# Substitutions in a minibinder against S-adenosylmethionine decarboxylase

The target was the S-adenosylmethionine decarboxylase proenzyme from Actinomycetes.

Target sequence: MTAEPAPVGTFAGRHVLAELSGVAPEKLNDIPFLRDALTQALVAADATVCQVIAHRFQPQGATVLALLAESHASIHTYPEIGAAFVDVFTCGVRADPEVAVHLLAEALGAMADSVSVVDRGREPAHHRR

Starting binder sequence: SKEEKIVKKLFKEVDRKIKEKNISKNNKIIFMIYKVAKRFFKKENYKLARRIAIHVLRFLAKLLQ

Binding was never measured, and every structure and outcome described here came from computational prediction.

## Step 1: Arg51Trp, Ile52Val, Arg58His

The starting binder, the first template, had no reliable placement on the target, so these third-helix residues had no assignable partners. Replacing them was predicted to be damaging. The variant also lacked a dependable pose, leaving no contacts to explain why.

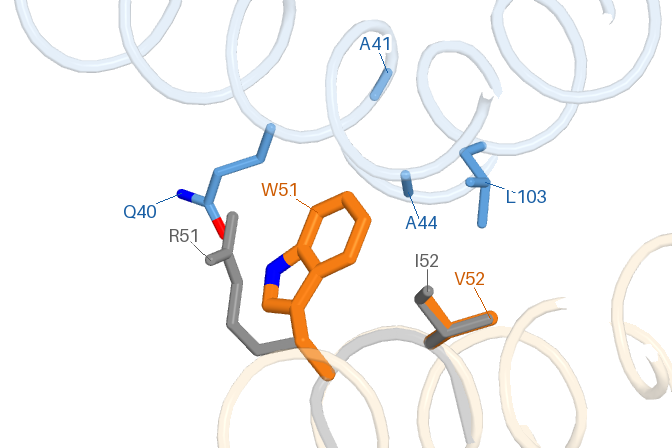
Arg51Trp and Ile52Val, with the old binder laid onto the new pose, old side chains in gray, new ones in orange, and target Gln40, Ala41, Ala44 and Leu103 in blue. Each close-up shows one of several predicted models, with close polar atoms joined by dashes; the discussion ignores those that don't recur across predictions.

## Step 2: Phe59Gln

Phe59, further along the same binder helix, likewise had no defined partner. Glutamine there was predicted to be damaging. The placement stayed uncertain, and the template was unchanged.

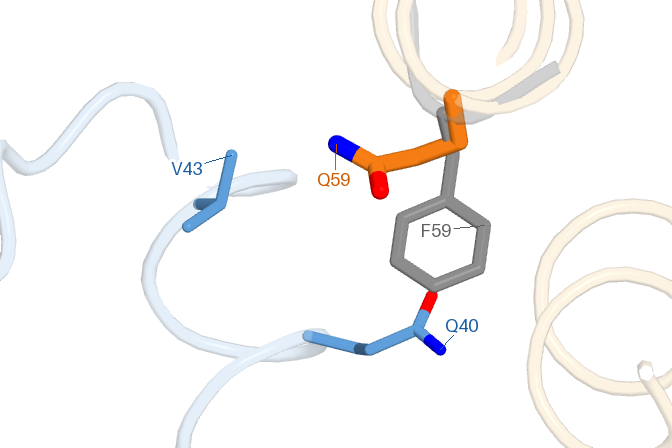
Phe59Gln with target Gln40 and Val43, the old binder overlaid on the new pose.

## Step 3: Ile52His, Phe59Gln

Phe59Gln returned alongside Ile52His, at another position without established contacts. The pair was predicted to be advantageous and entered the template. The binder now took a defined pose, with His52 against target Val99 and His102, and Gln59 grazing target Val43, Ala44 and Asp46. Since glutamine alone had not helped, histidine apparently made the difference in this background, perhaps because its polar ring suited a partly exposed patch.

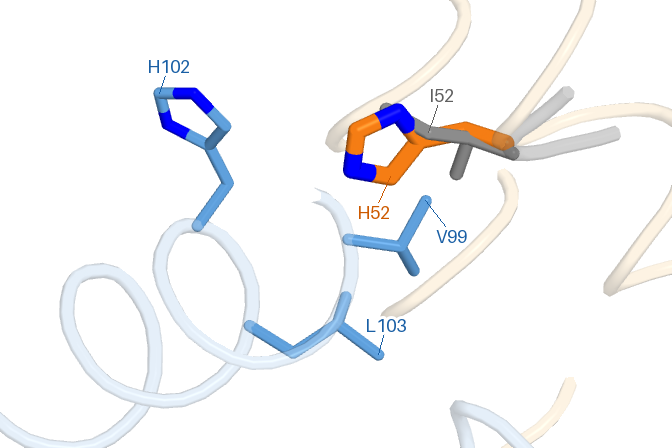
Ile52His with target Val99, His102 and Leu103.

## Step 4: Ile33Val, Leu48Met, Arg58Glu

Ile33, in the binder's second helix, rested on target Ala44 and Leu103, and Leu48 on target Glu98 and His102. Arg58 formed a salt bridge with target Asp46 and a hydrogen bond to the target's Arg94 backbone. The substitutions were predicted to be severely damaging, and the pose became unreliable. Glutamate facing an aspartate plausibly caused repulsion, although its effect was not isolated.

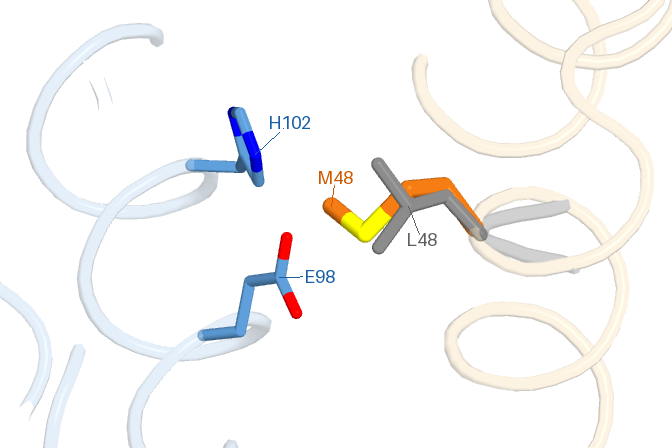
Leu48Met overlaid on the template's pose, with target Glu98 and His102.

## Step 5: Phe40Tyr, Gln59Phe

The binder's Phe40 lay against target His102, while Gln59 brushed target Val43, Ala44 and Asp46. This pair was predicted to be very damaging, and no clear placement survived. Either the added hydroxyl or the restored bulky ring could have been a poor fit.

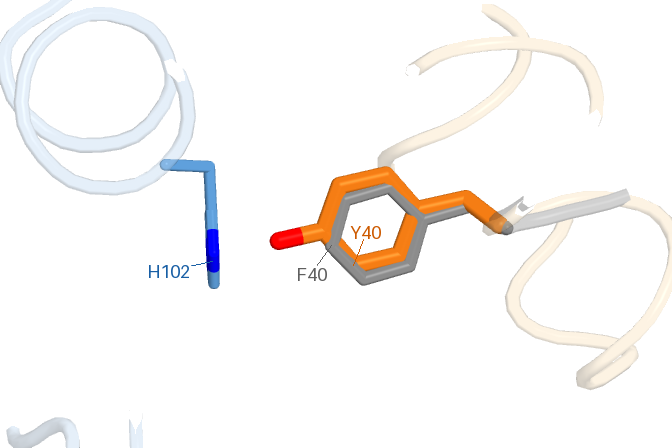
Phe40Tyr overlaid on the template's pose, with target His102.

## Step 6: His52Thr, His55Met, Gln59Met

Along the binder's third helix, His52 touched target Val99 and His102, and Gln59 made only glancing contact. His55 sat among target Ala45, Asp46, Asp96 and Val99, hydrogen bonding to Asp46. Changing all three was predicted to be damaging. The pose was no longer trustworthy, possibly because threonine was too short to replace the ring at position 52.

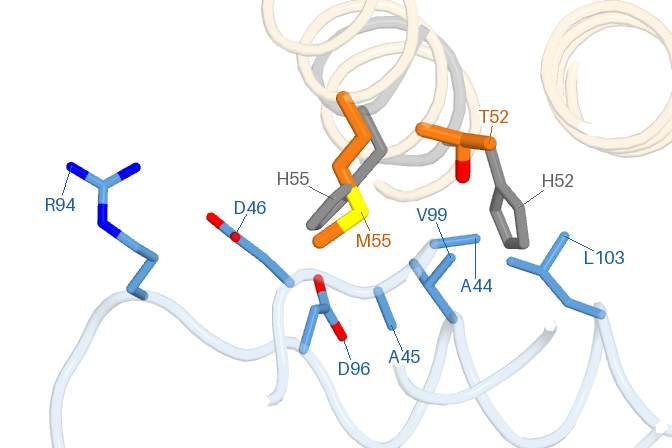
His55Met and His52Thr with target residues including Ala45, Asp46, Asp96 and Val99.

## Step 7: Lys47Arg, Arg50Glu

Neither of these third-helix residues had a steady partner on the target. Their replacement was predicted to be advantageous, and both substitutions were kept. Arg47 formed a salt bridge with target Glu98, binder Arg51 lost its packing against that glutamate, and Glu50 made no lasting contact. Arginine's longer reach may have helped, though the two changes were not separated.

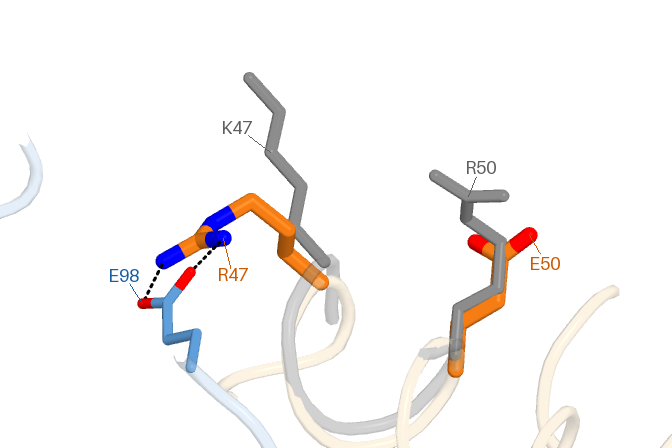
Lys47Arg and Arg50Glu with target Glu98.

## Step 8: Met32Leu, Ile33Ser, His52Tyr

Met32 leaned on target Glu106, Ile33 on target Leu103, and His52 on target Val99, His102 and Leu103. The combination was predicted to be strongly damaging and left no credible pose. A polar serine facing leucine, or an oversized tyrosine, might have disrupted the packing.

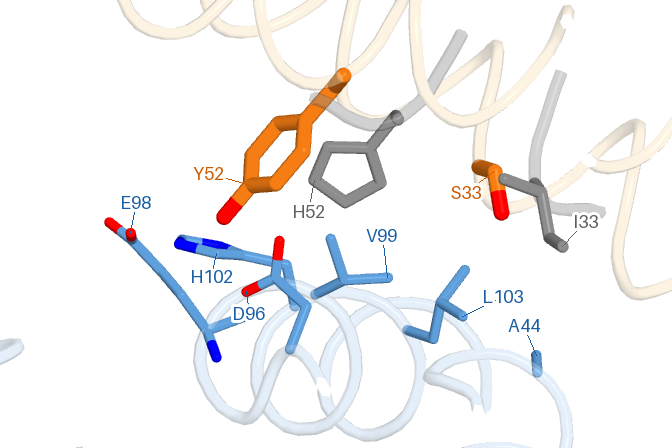
His52Tyr and Ile33Ser with target residues including Ala44, Val99, His102 and Leu103.

## Step 9: Arg51Glu

The binder's Arg51 formed salt bridges with target Asp96 and Glu98, despite lying near the target's positive Arg14. This single charge reversal was predicted to be severely damaging. The binder lost its defined position, most likely because attraction to both acids had turned into repulsion.

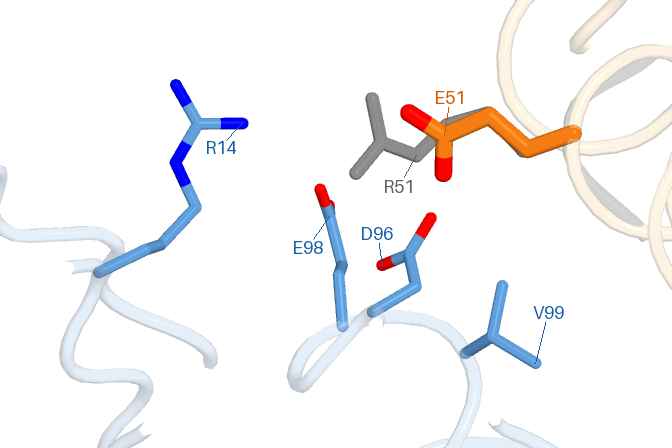
Arg51Glu overlaid on the template's pose, with target Arg14, Asp96, Glu98 and Val99.

## Step 10: Ile33Val

Ile33, which touched target Leu103, was shortened by one carbon. The change was predicted to be advantageous and joined the template. Val33 kept that contact, while binder Arg51 settled against target Asp96 and Glu98, and binder Gln59 hydrogen bonded to target Asp46. Meanwhile, target Leu103 lost binder His52, and target Asp46 lost its packing with binder His55 and its salt bridge with binder Arg58.

The smaller side chain perhaps let the helices reseat. The result also suggested that the damage in step 4 came from Leu48Met, Arg58Glu or both.

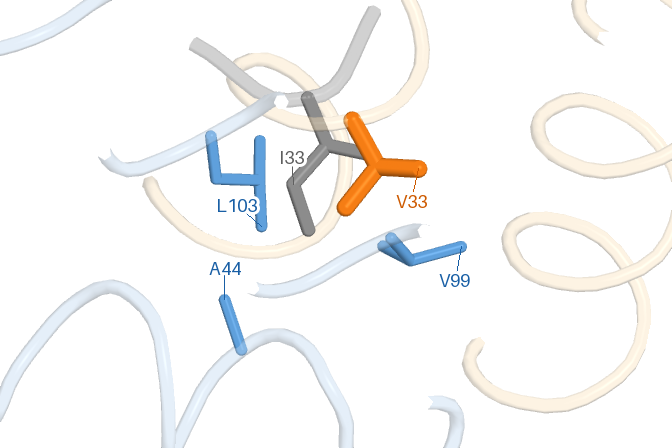
Ile33Val with target Ala44, Val99 and Leu103.

## Step 11: Met32Leu, Arg39Lys, His55Met

Met32 now only skimmed target Gln40, Ala44 and Leu103, and Arg39 paired with target Glu106. His55 touched target Ala45 and Val99 and hydrogen bonded to the Ala44 backbone. The three substitutions were predicted to be advantageous and were carried forward.

Leu32 nestled against target Leu103 and Glu106, Lys39 added packing to its salt bridge, and Met55 lay on target Ala45 and Asp46. Binder Arg58 bonded to the backbone of target Arg94, and binder Gln59 traded target Asp46 for the Val43 and Ala44 backbone, though binder Arg51 lost its recent packing. A closer overall fit may explain the gain, but no single substitution could claim it.

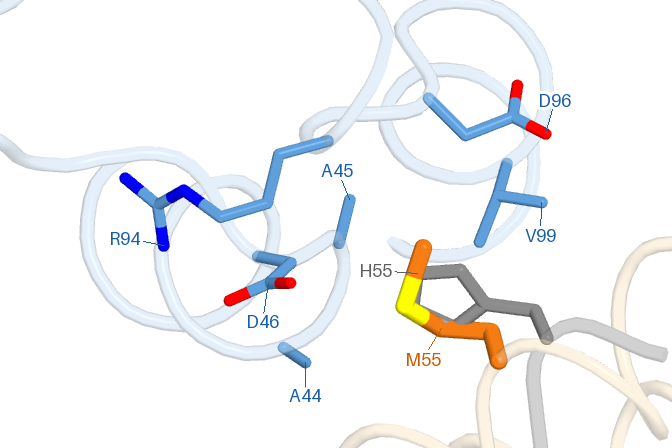
His55Met with target residues including Ala44, Ala45, Asp46 and Val99.

## Step 12: Val7Ala, Lys8Glu, Lys35Arg

Val7 and Lys8, in the binder's first helix, had no steady target contacts, whereas Lys35 formed a salt bridge with target Glu106. This set was predicted to be highly damaging, with no dependable pose. The contacts offered no explanation, although trimming Val7 might have loosened the binder's own fold.

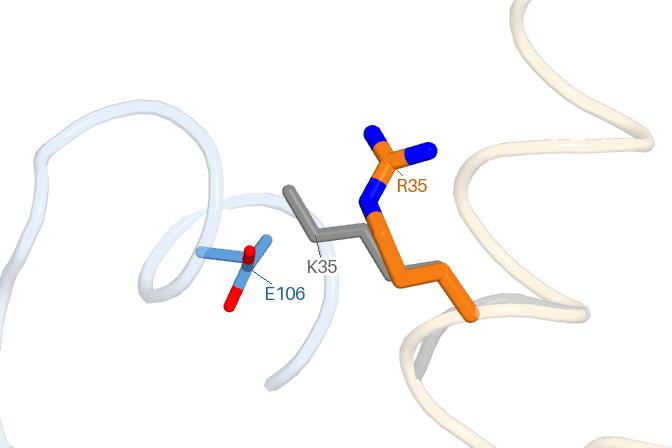
Lys35Arg overlaid on the template's pose, with target Glu106.

## Step 13: Glu4Lys, Lys9Glu, Ala49Ser

None of these binder residues consistently touched the target. The substitutions were predicted to be tolerated, making essentially no difference, and were not kept. The new side chains found no partners either, which probably explained the result, although binder Leu32 picked up target Gln40.

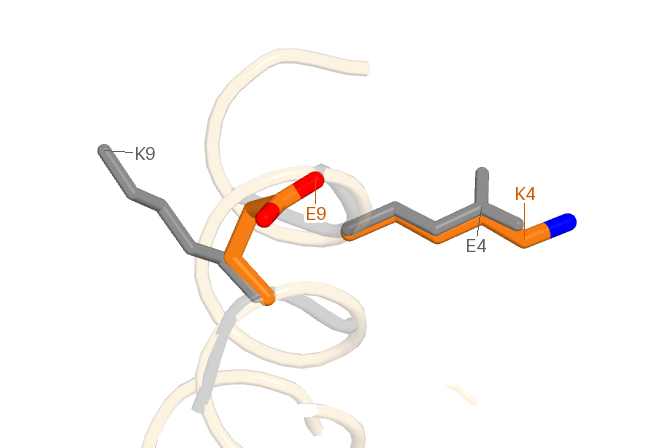
Glu4Lys and Lys9Glu, with no target residue near enough to draw.

## Step 14: Lys35Arg, Ala49Ser, Leu64Pro

Lys35 paired with target Glu106, while binder Ala49 and the loop residue Leu64 had no steady partners. Together, the changes were predicted to be advantageous and were adopted. Arg35 preserved the salt bridge, and Ser49 and Pro64 made no lasting contacts. Elsewhere, binder His52 regained target Leu103 and binder Arg58 packed against target Arg94. The source of the gain was unclear, but Arg35 evidently could be accommodated, pointing to the first-helix changes as the likelier problem in step 12.

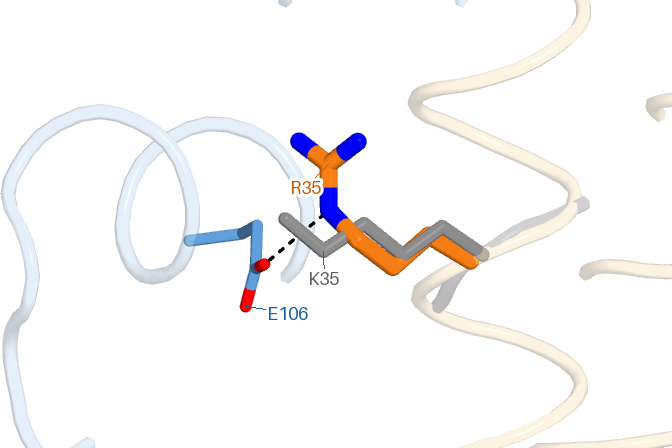
Lys35Arg with target Glu106.

## Step 15: Leu32Phe, Arg58Leu, Gln59Arg

Leu32 touched target Gln40, Leu103 and Glu106, Arg58 held target Asp46 and Arg94, and Gln59 bonded to the backbone of target Val43 and Ala44. Replacing them was predicted to be severely damaging. No convincing placement remained, perhaps because leucine could not supply arginine's polar bonds, or because the other two replacements were too large.

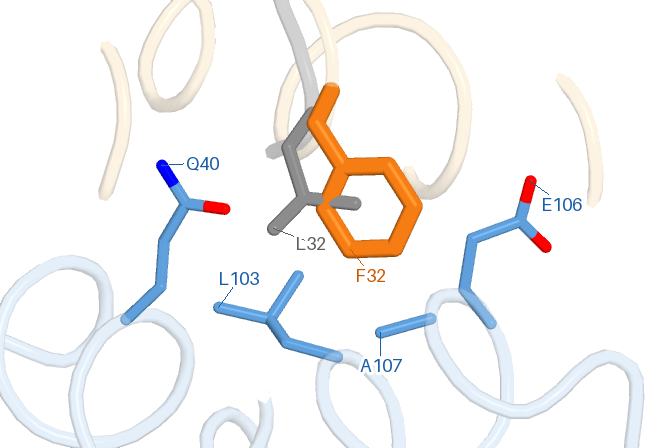
Leu32Phe overlaid on the template's pose, with target Gln40, Leu103, Glu106 and Ala107.

## Step 16: Lys39Asn, Arg51Tyr, Gln59Val

Lys39 paired with target Glu106 and Arg51 with target Asp96 and Glu98, while Gln59 made its backbone hydrogen bonds. The prediction was strongly damaging, and the pose became uncertain. Losing positive charges opposite acids, along with glutamine's amide, was a plausible cause.

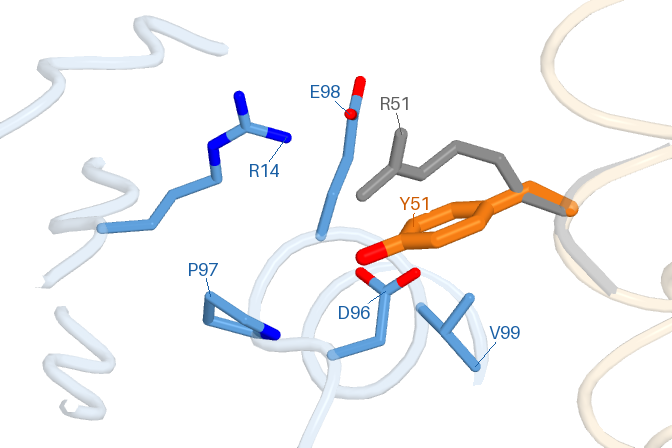
Arg51Tyr overlaid on the template's pose, with target residues including Arg14, Asp96 and Glu98.

## Step 17: Lys28Met, Phe40Ile, Arg51Gly

Lys28 just reached target Gln40, Phe40 lay on target His102, and Arg51 bridged target Asp96 and Glu98. These substitutions were predicted to be very damaging, leaving no settled pose. Glycine could form no salt bridges and tends to weaken helices, though losing the aromatic ring may also have mattered.

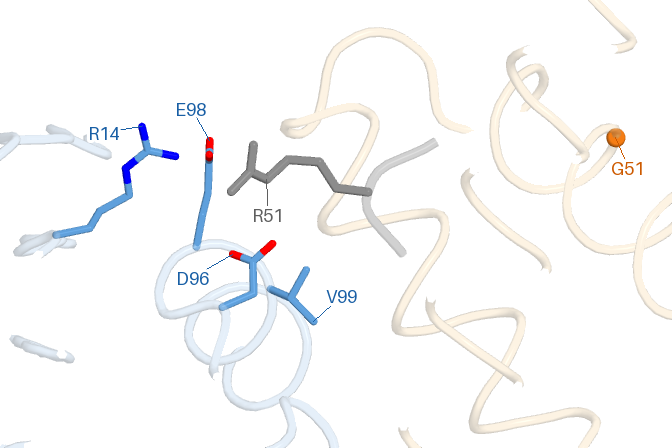
Arg51Gly overlaid on the template's pose, with target Arg14, Asp96, Glu98 and Val99.

## The resulting design

The best design came from step 14 and was predicted to be far better than the start, with a well-defined interface. It carried Met32Leu, Ile33Val, Lys35Arg, Arg39Lys, Lys47Arg, Ala49Ser, Arg50Glu, Ile52His, His55Met, Phe59Gln and Leu64Pro.

Final sequence: SKEEKIVKKLFKEVDRKIKEKNISKNNKIIFLVYRVAKKFFKKENYRLSERHAIMVLRQLAKLPQ

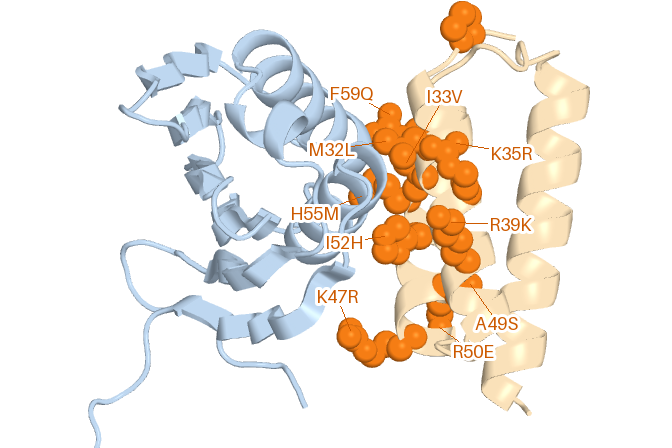
The final complex, with the target in pale blue, the binder in pale orange and the substituted side chains as orange spheres.

## What this target wanted

The predictions favored two binder helices covering target Ala44, Val99, His102 and Leu103. The second helix supplied aliphatic Ile29, Leu32, Val33 and Val36 plus aromatic Phe40, and the third supplied Leu48, His52 and Met55. Valine at 33 and histidine at 52 had the most direct support.

Around that patch, they favored positive binder side chains facing target acids: Arg35 and Lys39 for Glu106, Arg47 for Glu98, Arg51 for Asp96 and Glu98, and Arg58 and Lys62 for Asp46. Binder Gln59 added an amide for hydrogen bonding to the target's backbone.

The clearest thing to avoid was a negative charge at binder position 51. Every variant that replaced Phe40, Arg51, His52, Arg58 or Gln59 was also predicted to be worse, although most carried several substitutions, so the case for keeping each was suggestive rather than conclusive.